# Designing a minibinder against a Paenibacillaceae polyketide cyclase

The target is a polyketide cyclase from Paenibacillaceae, possibly a single domain of the full protein.

Target sequence: MATNEYYMPTEWRIKGDIWEVFEICSNFPDYQRWWPSVYLKIDSAGKDLETGGEVYAILSKSKLPYKLRWQSCKTGEQAPHSISLKGTGDLTGHGTWTFQQDGDYVNARFDWYVTADKPLLRYLSPIFKPLFRANHYWAMDRGKESLERELERRRKAGISDPG

The starting design was a 92-residue minibinder with four helices.

Starting sequence: SRRGNKTPAEVVVDFMGDAQEISYDQVNGRITSREWERRVARYQRYYLDRYGVDFSRLDIEDFMEEDLSPEGQEQFLRDLRAKLEEVARRLQ

Computed backbone of the complex, before any changes:
């Protein structure tokens, strides 16, 4: 059975505050600053005509075999628990961040649903599917490391004052 | 074979096979994403040194086609070897 959908869930367990983690993950253009191993360039690309939300053109890094050029747009959020987004271009699909505070830790989950109905991806899927998944999980592992560094930067700068 | 070594298409297929194997290992948890990254880099260096093909420059668009009719998709698949040779030439 040929499939044109990929489902790639990721779970992070991050020592920190859910509101701060939510704020960082919700601010897509700032990914270029704190998550630079993956997000090479992010530019405003106007407004989404259906939702009115800001669209961002993204150049992101993959290790094998490619760079990705795509656009993202937030499609909904419920602070501090969820963020929904859609993507078009090289990454066509939709995703959802979900967050839950568990003591001193935030359990953050990203669910990424990518659709690929291009002849190459369909006919060469045995080769490309594991590469595509491995690249995504590599990118998310770098993201967890980067978020932890960003929280540390904020703590040292006094921004993370909890009250 | 033709020059006592691999054709351009064979080089691409071999690289993709090597990349596929280590990617399964990573997805299945047998190696970390850091180890996977290191192995990708080693394979990229190997193919560059041995065959002059720089897979670090590979773009997903090298493998993407416009959406095609069912007949066009069948023709693309029949012409796949020629496509892989074109990709290899672009990376030299």
């Amino acid at each position: 059975m040929a499939t044109n959908e990929y489902y790639m869930p990721t779970e992070w367990r991050i020592k920190g505050d859910i509101w701060e983690v939510f704020e960082i993950c919700s601010n897509f253009p700032d990914y270029q600053r704190w998550w630079p191993s993956v997000y090479l360039k992010i530019d405003s690309a106007g407004k989404d005509l259906e939702t009115g939300g800001e669209v961002y053109a993204i150049l992101s890094k993959s290790k094998l075999p490619y760079k990705l050029r795509w656009q993202s747009c937030k499609t909904g959020e419920q602070a501090p628990h969820s963020i929904s987004l859609k993507g078009t271009g090289d990454l066509t699909g939709h995703g959802t961040w979900t967050f839950q505070q568990d003591g001193d830790y935030v359990n953050a989950r990203f669910d990424w649903y990518v659709t690929a109905d291009k002849p190459l991806l369909r006919y060469l899927s045995p080769i490309f599917k594991p590469l595509f998944r491995a690249n995504h999980y590599w990118a998310m592992d770098r993201g967890k490391e980067s978020l932890e560094r960003e929280l540390e930067r904020r703590r040292k700068a006094g921004i993370s004052d909890p009250g | 074979s033709r020059r006592g070594n691999k054709t351009p298409a064979e080089v691409v297929v071999d690289f993709m096979g090597d990349a596929q194997e280590i990617s399964y290992d990573q997805v299945n948890g047998r190696i970390t994403s850091r180890e996977w990254e290191r192995r990708v880099a080693r394979y990229q260096r190997y193919y560059l040194d041995r065959y002059g093909v720089d897979f670090s420059r590979l773009d997903i668009e090298d493998f993407m086609e416009e959406d095609l009719s069912p007949e066009g998709q069948e023709q693309f698949l029949r012409d796949l070897r020629a496509k892989l040779e074109e990709v290899a030439r672009r990376l030299q």

The site spans the target's helical segments from P119 to E145 and a neighbouring loop and strands from K61 to K67. It combines hydrophobic residues, such as L120, L131 and W138, with charged ones, such as K63, R142 and E145.

Every structure and binding outcome here was computed, and none was measured. At each step, a script made substitutions in the current lead, the best binder up to then, and the variant was compared with it.

## Helices 1 and 2 and the target's P130–E145 stretch

Step 1, S23L+R34S, was predicted to bind far more weakly. Binder S23 had sat against target P130 and L131, while R34 formed a salt bridge with target E145. Leucine may have crowded the first spot, and serine could not replace the charge pair. The variant had no reliable pose, so its new contacts were unknown.

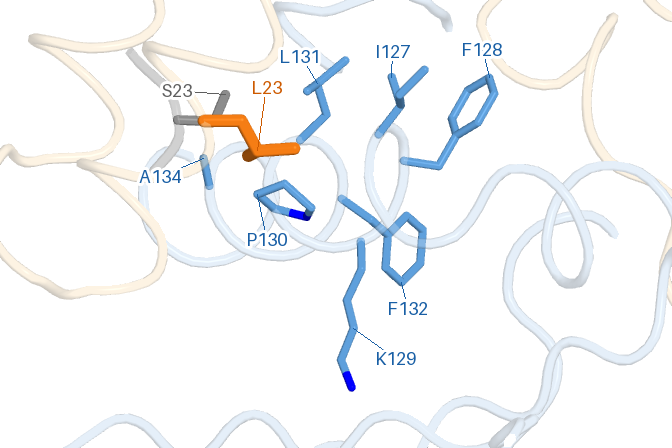
S23L overlaid on the earlier pose near target P130 and L131, with the old side chain gray, the new one orange and target residues blue. Here and below, any dashes link polar atoms that lie close in one sampled model; some don't hold up in repeat predictions, and the text doesn't count them.

Step 2, A19F+Y24I+S33R, came out far behind in the prediction, without a trustworthy pose. Binder A19 had touched target L131, Y24 had rested on P130, and S33 had hydrogen-bonded to target D141 and R142 beside W138. Although arginine can pair with aspartate, it needs much more room than serine, as phenylalanine does relative to alanine. Either could have crowded the interface.

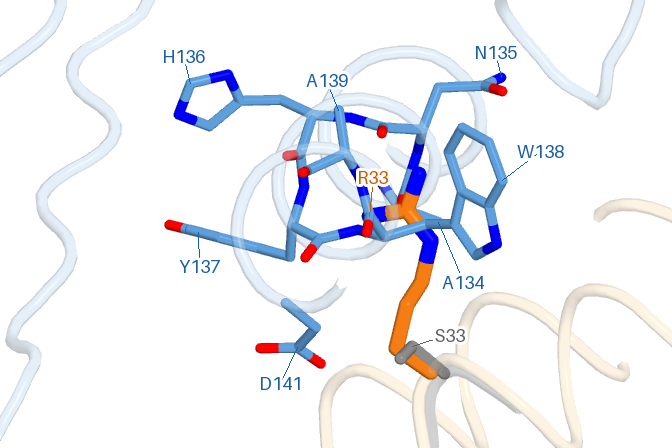
S33R overlaid on the earlier pose near target W138 and D141.

With S23V+E66F in step 3, computed binding fell sharply and the pose became uncertain. Binder E66 had only grazed target P119. Valine removed the hydroxyl of S23 and put a branched group, less suited to helices, beside target P130 and L131. That was a plausible cost, though the new phenylalanine could also have been responsible.

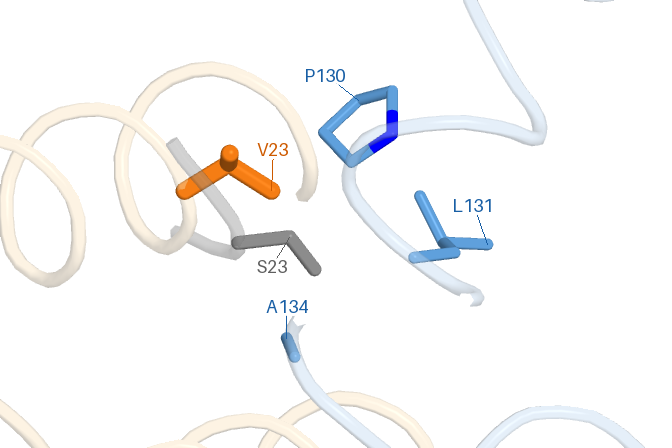
S23V overlaid on the earlier pose near target P130, L131 and A134.

Step 4, Q26F+E37Y+Q73Y, was far inferior by the score and gave no dependable pose. Binder Q26 had hydrogen-bonded to the backbone of target A134, E37 had engaged target K63 and W138, and Q73 had hydrogen-bonded to target R122 and Y123. The aromatic rings probably could not reproduce this polar network.

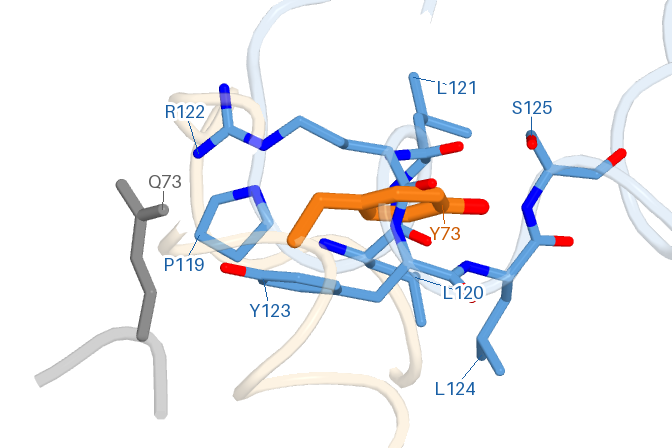
Q73Y overlaid on the earlier pose near target R122 and Y123.

In step 5, S23K+V27W+D59A was predicted to weaken binding greatly, and no clear pose emerged. Lysine and tryptophan added bulk where binder S23 and V27 had fitted against target P130, L131, R133 and A134. Alanine also removed the charge that had paired binder D59 with target R69.

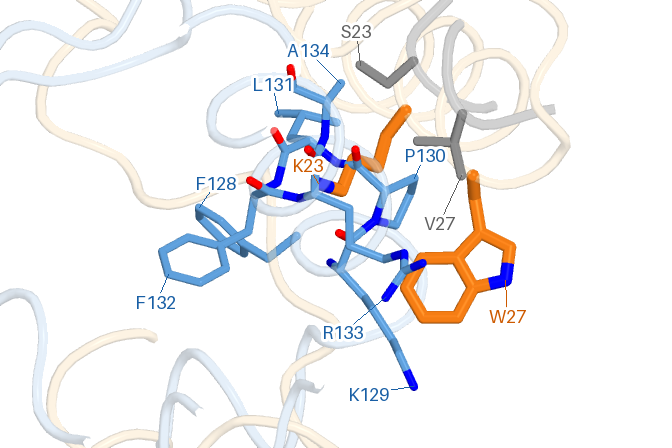
V27W and S23K overlaid on the earlier pose near target P130, L131, R133 and A134.

Step 6, W36Y+L58F, also fell far behind in the prediction, with its placement unresolved. Binder L58 had only brushed target P65 to K67, but W36 had spanned target K63, L64, A134, N135 and W138. Tyrosine's smaller ring may have filled that space poorly. The starting design remained the current lead.

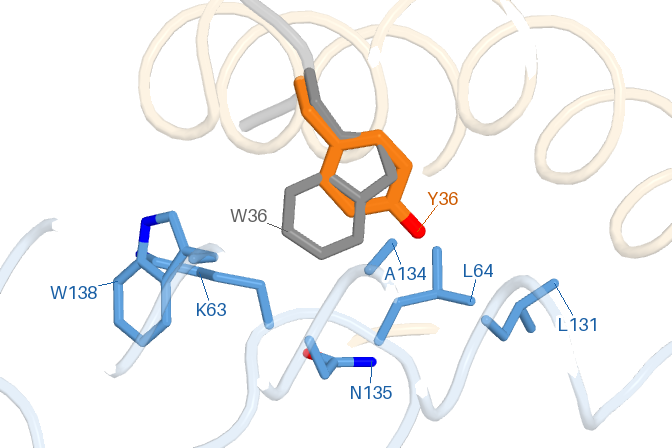
W36Y overlaid on the earlier pose among target K63, L64, A134, N135 and W138.

## The surface around target L120, Y123 and P130

Step 7, Y24R+E66I+L77Q, was predicted to bind more tightly and became the current lead. Binder R24 rested on target P130, as tyrosine had. I66 lay against target P119, L120 and Y123, a nonpolar patch that plausibly suited it better than glutamate. Q77 replaced leucine's packing on target Y123 with a hydrogen bond, while binder F76 lost contact with L120.

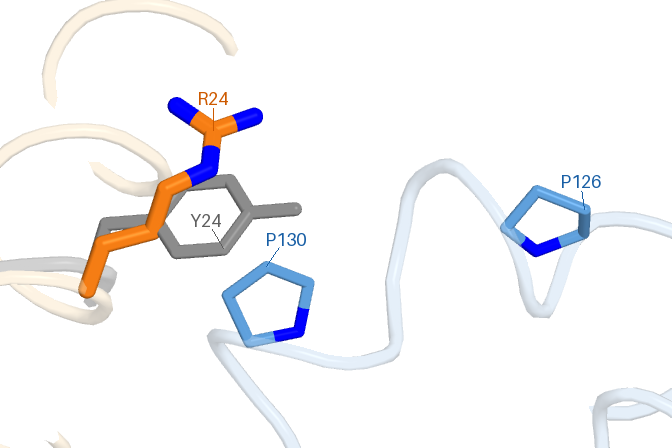
Y24R beside target P126 and P130.

Step 8, R24Y+Q77L, was inferior by the score and was dropped. Binder Y24 still touched target P130, and L77 went back to packing on Y123 without the hydrogen bond. Because I66 stayed in place, this reversal suggested that R24, Q77 or both had contributed to the previous gain.

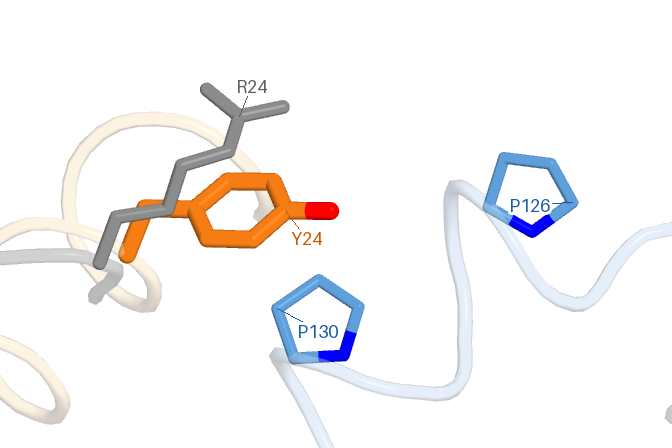
R24Y beside target P126 and P130.

Computed binding went up with I60L+Q77M in step 9, and both were carried forward. Binder I60 had touched target P65 and Y66. L60 instead lay against P65 and L120 and made a backbone-to-backbone hydrogen bond with P65. M77 gave up the hydrogen bond to target Y123 but packed against both Y123 and L120.

Elsewhere, binder F15 reached target P65 and Q44 bonded to the K63 backbone, while binder V40 and F76 lost contacts. The binder appeared to have resettled against the target's loop, though neither substitution could be credited alone.

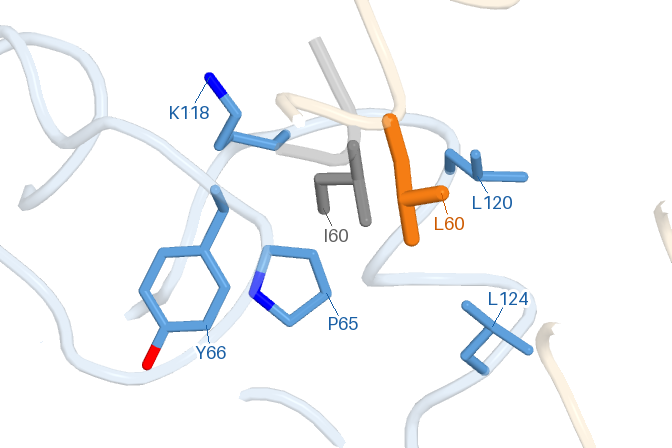
I60L among target P65, Y66, L120 and L124.

## Helix 2 between target K63 and W138

Step 10, W36F+M64P, was predicted to bind much more weakly. Binder F36 retained most of tryptophan's neighbours and touched target L64, but lost N135. P64 made no lasting contact where methionine had grazed target L120, and binder M16 and A19 left target L131. The smaller ring may have fitted less well, or proline, which lacks a backbone NH, may have distorted helix 3.

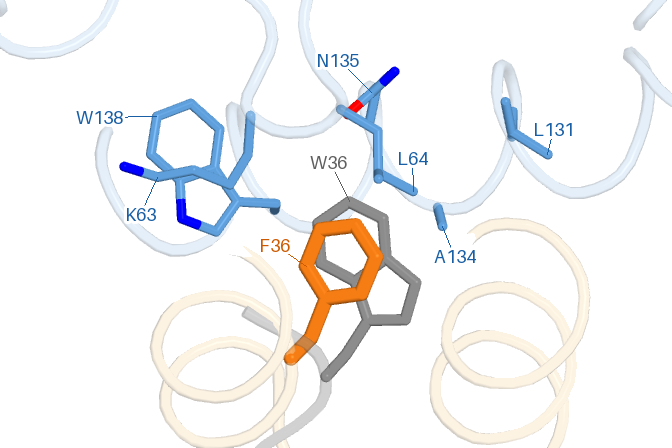
W36F among target K63, L64, A134, N135 and W138.

Step 11, R34N+E37N+V40Q, came out far behind in the prediction and could not be placed reliably. Binder V40 had made only marginal contact with target K63, whereas R34 and E37 had formed salt bridges with target E145 and K63. Short, neutral asparagines could supply neither bridge, which probably mattered.

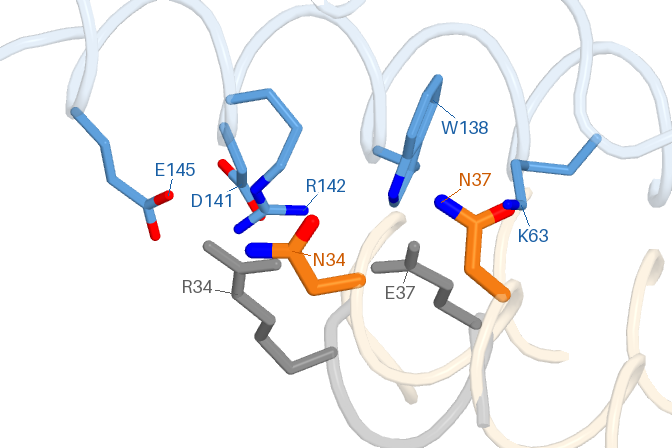
E37N and R34N overlaid on the earlier pose near target K63, W138, R142 and E145.

In step 12, A19V+E37D+L80F sent computed binding steeply down, leaving no credible pose. Aspartate kept the charge of binder E37 but is one carbon shorter, perhaps too short to engage both target K63 and W138. The other substitutions enlarged side chains already touching target L131 and L124, so crowding was also possible.

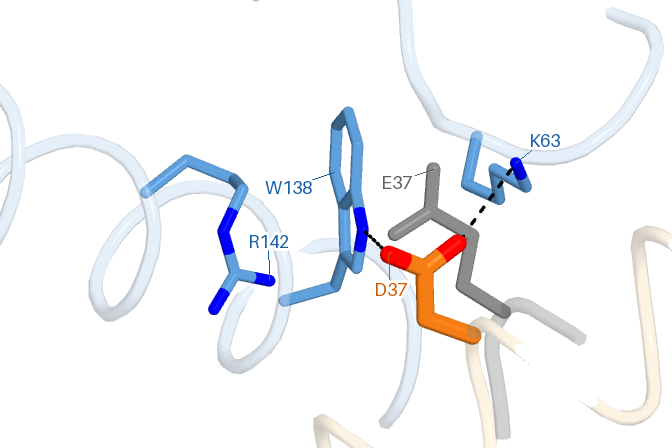
E37D near target K63, W138 and R142.

## The binder's loops and periphery

Step 13, K6M+D67S, was superior by the score and became the current lead. Neither binder position held a steady target contact before or after. Binder A88 gained contact with target I127, while A19, Q20 and S23 lost contacts along helix 1. These shifts did not explain the gain.

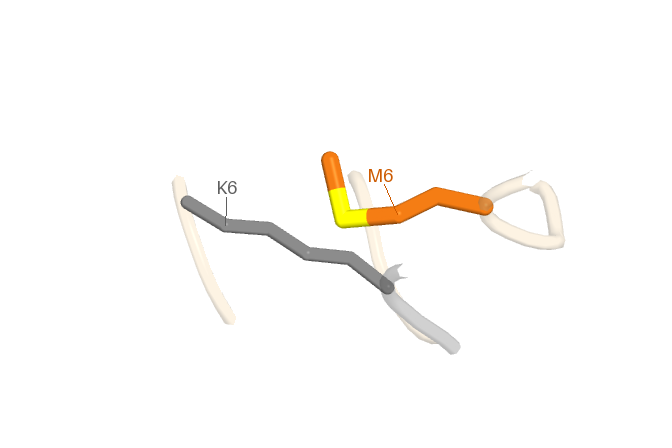
K6M with the old binder overlaid on the new pose and no target residue near enough to draw.

Step 14, D59R+R78E, was predicted to weaken binding markedly. Binder D59 had by then been hydrogen-bonding to the backbone of target K67. R59 lost that bond and lay against target Y66 and K67, placing two positive charges together, a likely penalty. E78 lost arginine's faint contact with target Y123, and binder M16 and A88 also lost contacts.

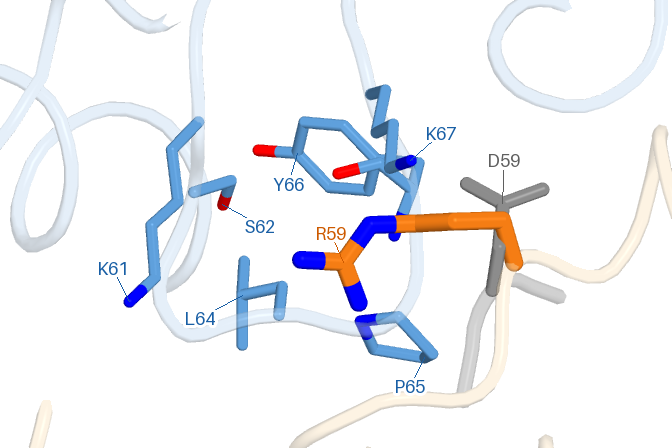
D59R beside target P65, Y66 and K67.

Step 15, E37K+D59L+R78N, was far inferior by the score, with no convincing pose. In the current lead, binder E37 paired with target R142 and lay against K63, so lysine would have brought a positive charge between two others. Leucine could not replace the side-chain hydrogen bonding of binder D59. R78 had little target contact to lose.

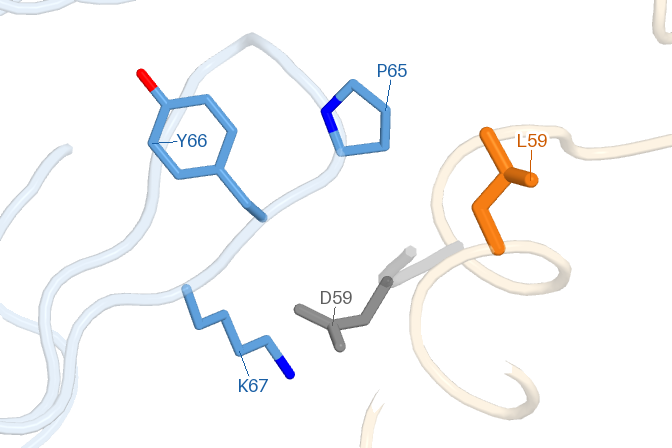
D59L overlaid on the earlier pose near target P65, Y66 and K67.

## The hydrophobic surface from target P65 to L131

Step 16, F15Y+M16W+R78V, left computed binding about level and was not kept. Binder Y15 stayed on target P65, and V78, like arginine, only skimmed Y123. W16 kept methionine's contacts with target P65, F128 and L131 and added L64 and Y66. However, binder Q44 lost its hydrogen bond and L60 its packing on P65, which may have offset the wider coverage.

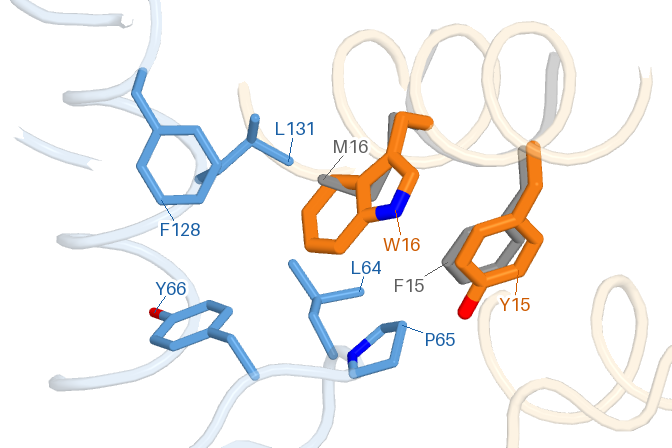
M16W and F15Y among target L64, P65, Y66, F128 and L131.

Step 17, F15L+M16Y+S23M, was predicted to bind far more weakly and yielded no settled pose. Leucine removed the ring that had rested on target P65, and tyrosine brought a hydroxyl toward F128 and L131. Since tryptophan had been tolerated at binder position 16, size alone there seemed an unlikely cause. Methionine at 23 may have been too large beside target L131.

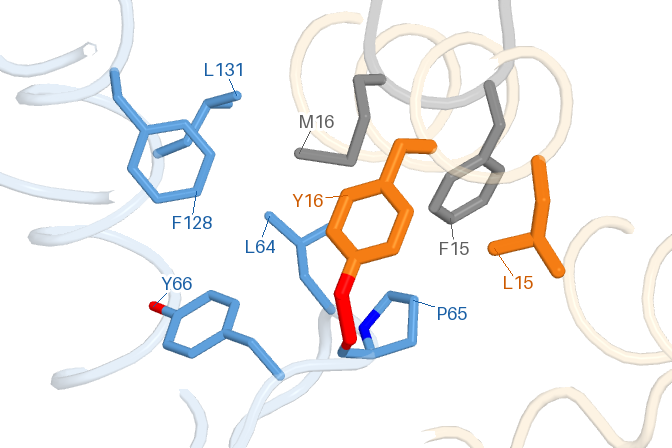
M16Y and F15L among target L64, P65, Y66, F128 and L131.

Step 18, M77F+R78H, came out behind in the prediction and was discarded. Binder F77 kept contact with target Y123 but lost L120, and H78 lacked even arginine's slight contact with Y123. Binder V87 replaced A88 against target I127. A rigid ring may have followed this surface less well than flexible methionine.

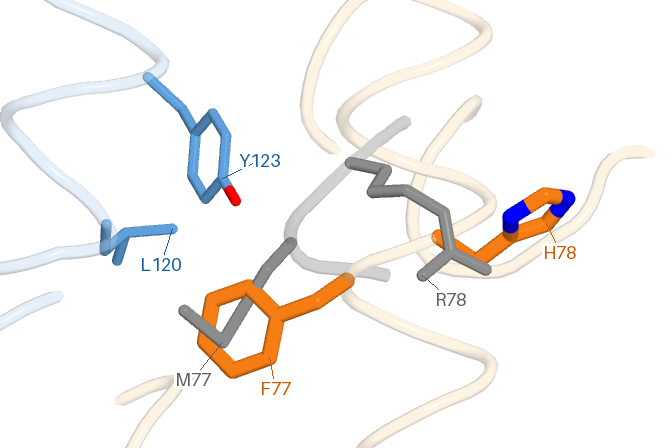
M77F and R78H near target L120 and Y123, with the old binder overlaid on the new pose.

## What this target wants from a binder

The best design came from step 13 and differed from the start by K6M+Y24R+I60L+E66I+D67S+L77M. It was predicted to bind far more tightly than the starting design, with a confidently modelled interface.

Final sequence: SRRGNMTPAEVVVDFMGDAQEISRDQVNGRITSREWERRVARYQRYYLDRYGVDFSRLDLEDFMEISLSPEGQEQFMRDLRAKLEEVARRLQ

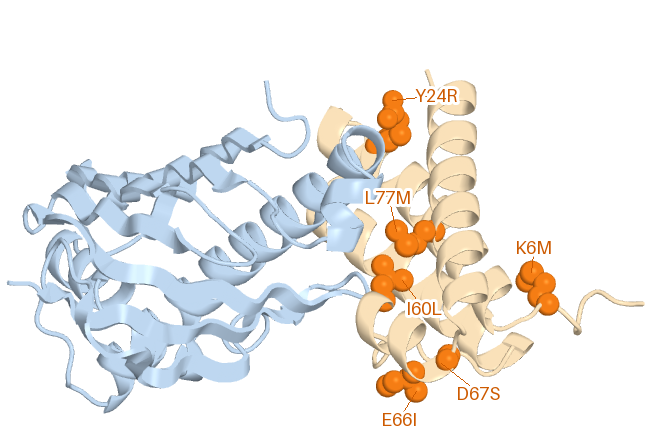
The whole final complex, with the target pale blue, the binder pale orange and side chains that differ from the start as orange spheres.

Every step combined substitutions, so preferences at single positions remain inferences. On binder helix 2, the predictions favor tryptophan at 36, between the target's K63 loop and W138. Around it they favor glutamate at 37 near target K63 and R142, arginine at 34 for E145, and serine at 33 for D141.

On helix 1, they favor compact residues at 19, 23 and 27, glutamine at 26 for the target's A134 backbone, and an aromatic ring at 15 against P65. Position 16 accepted methionine or tryptophan against target F128 and L131.

Further along the binder, they favor aspartate at 59 for the target's K67 backbone, leucine at 60 between P65 and L120, and methionine at 77 across L120 and Y123. Binder L80 and L84 covered target L124 and its surroundings. R24, I66, M6 and S67 each arrived with a predicted gain, although only R24 held a steady target contact in the final model.

The predictions argue against enlarging binder S23, shrinking W36, shortening or neutralizing E37, and putting positive charge at 37 or 59 beside the target's basic residues.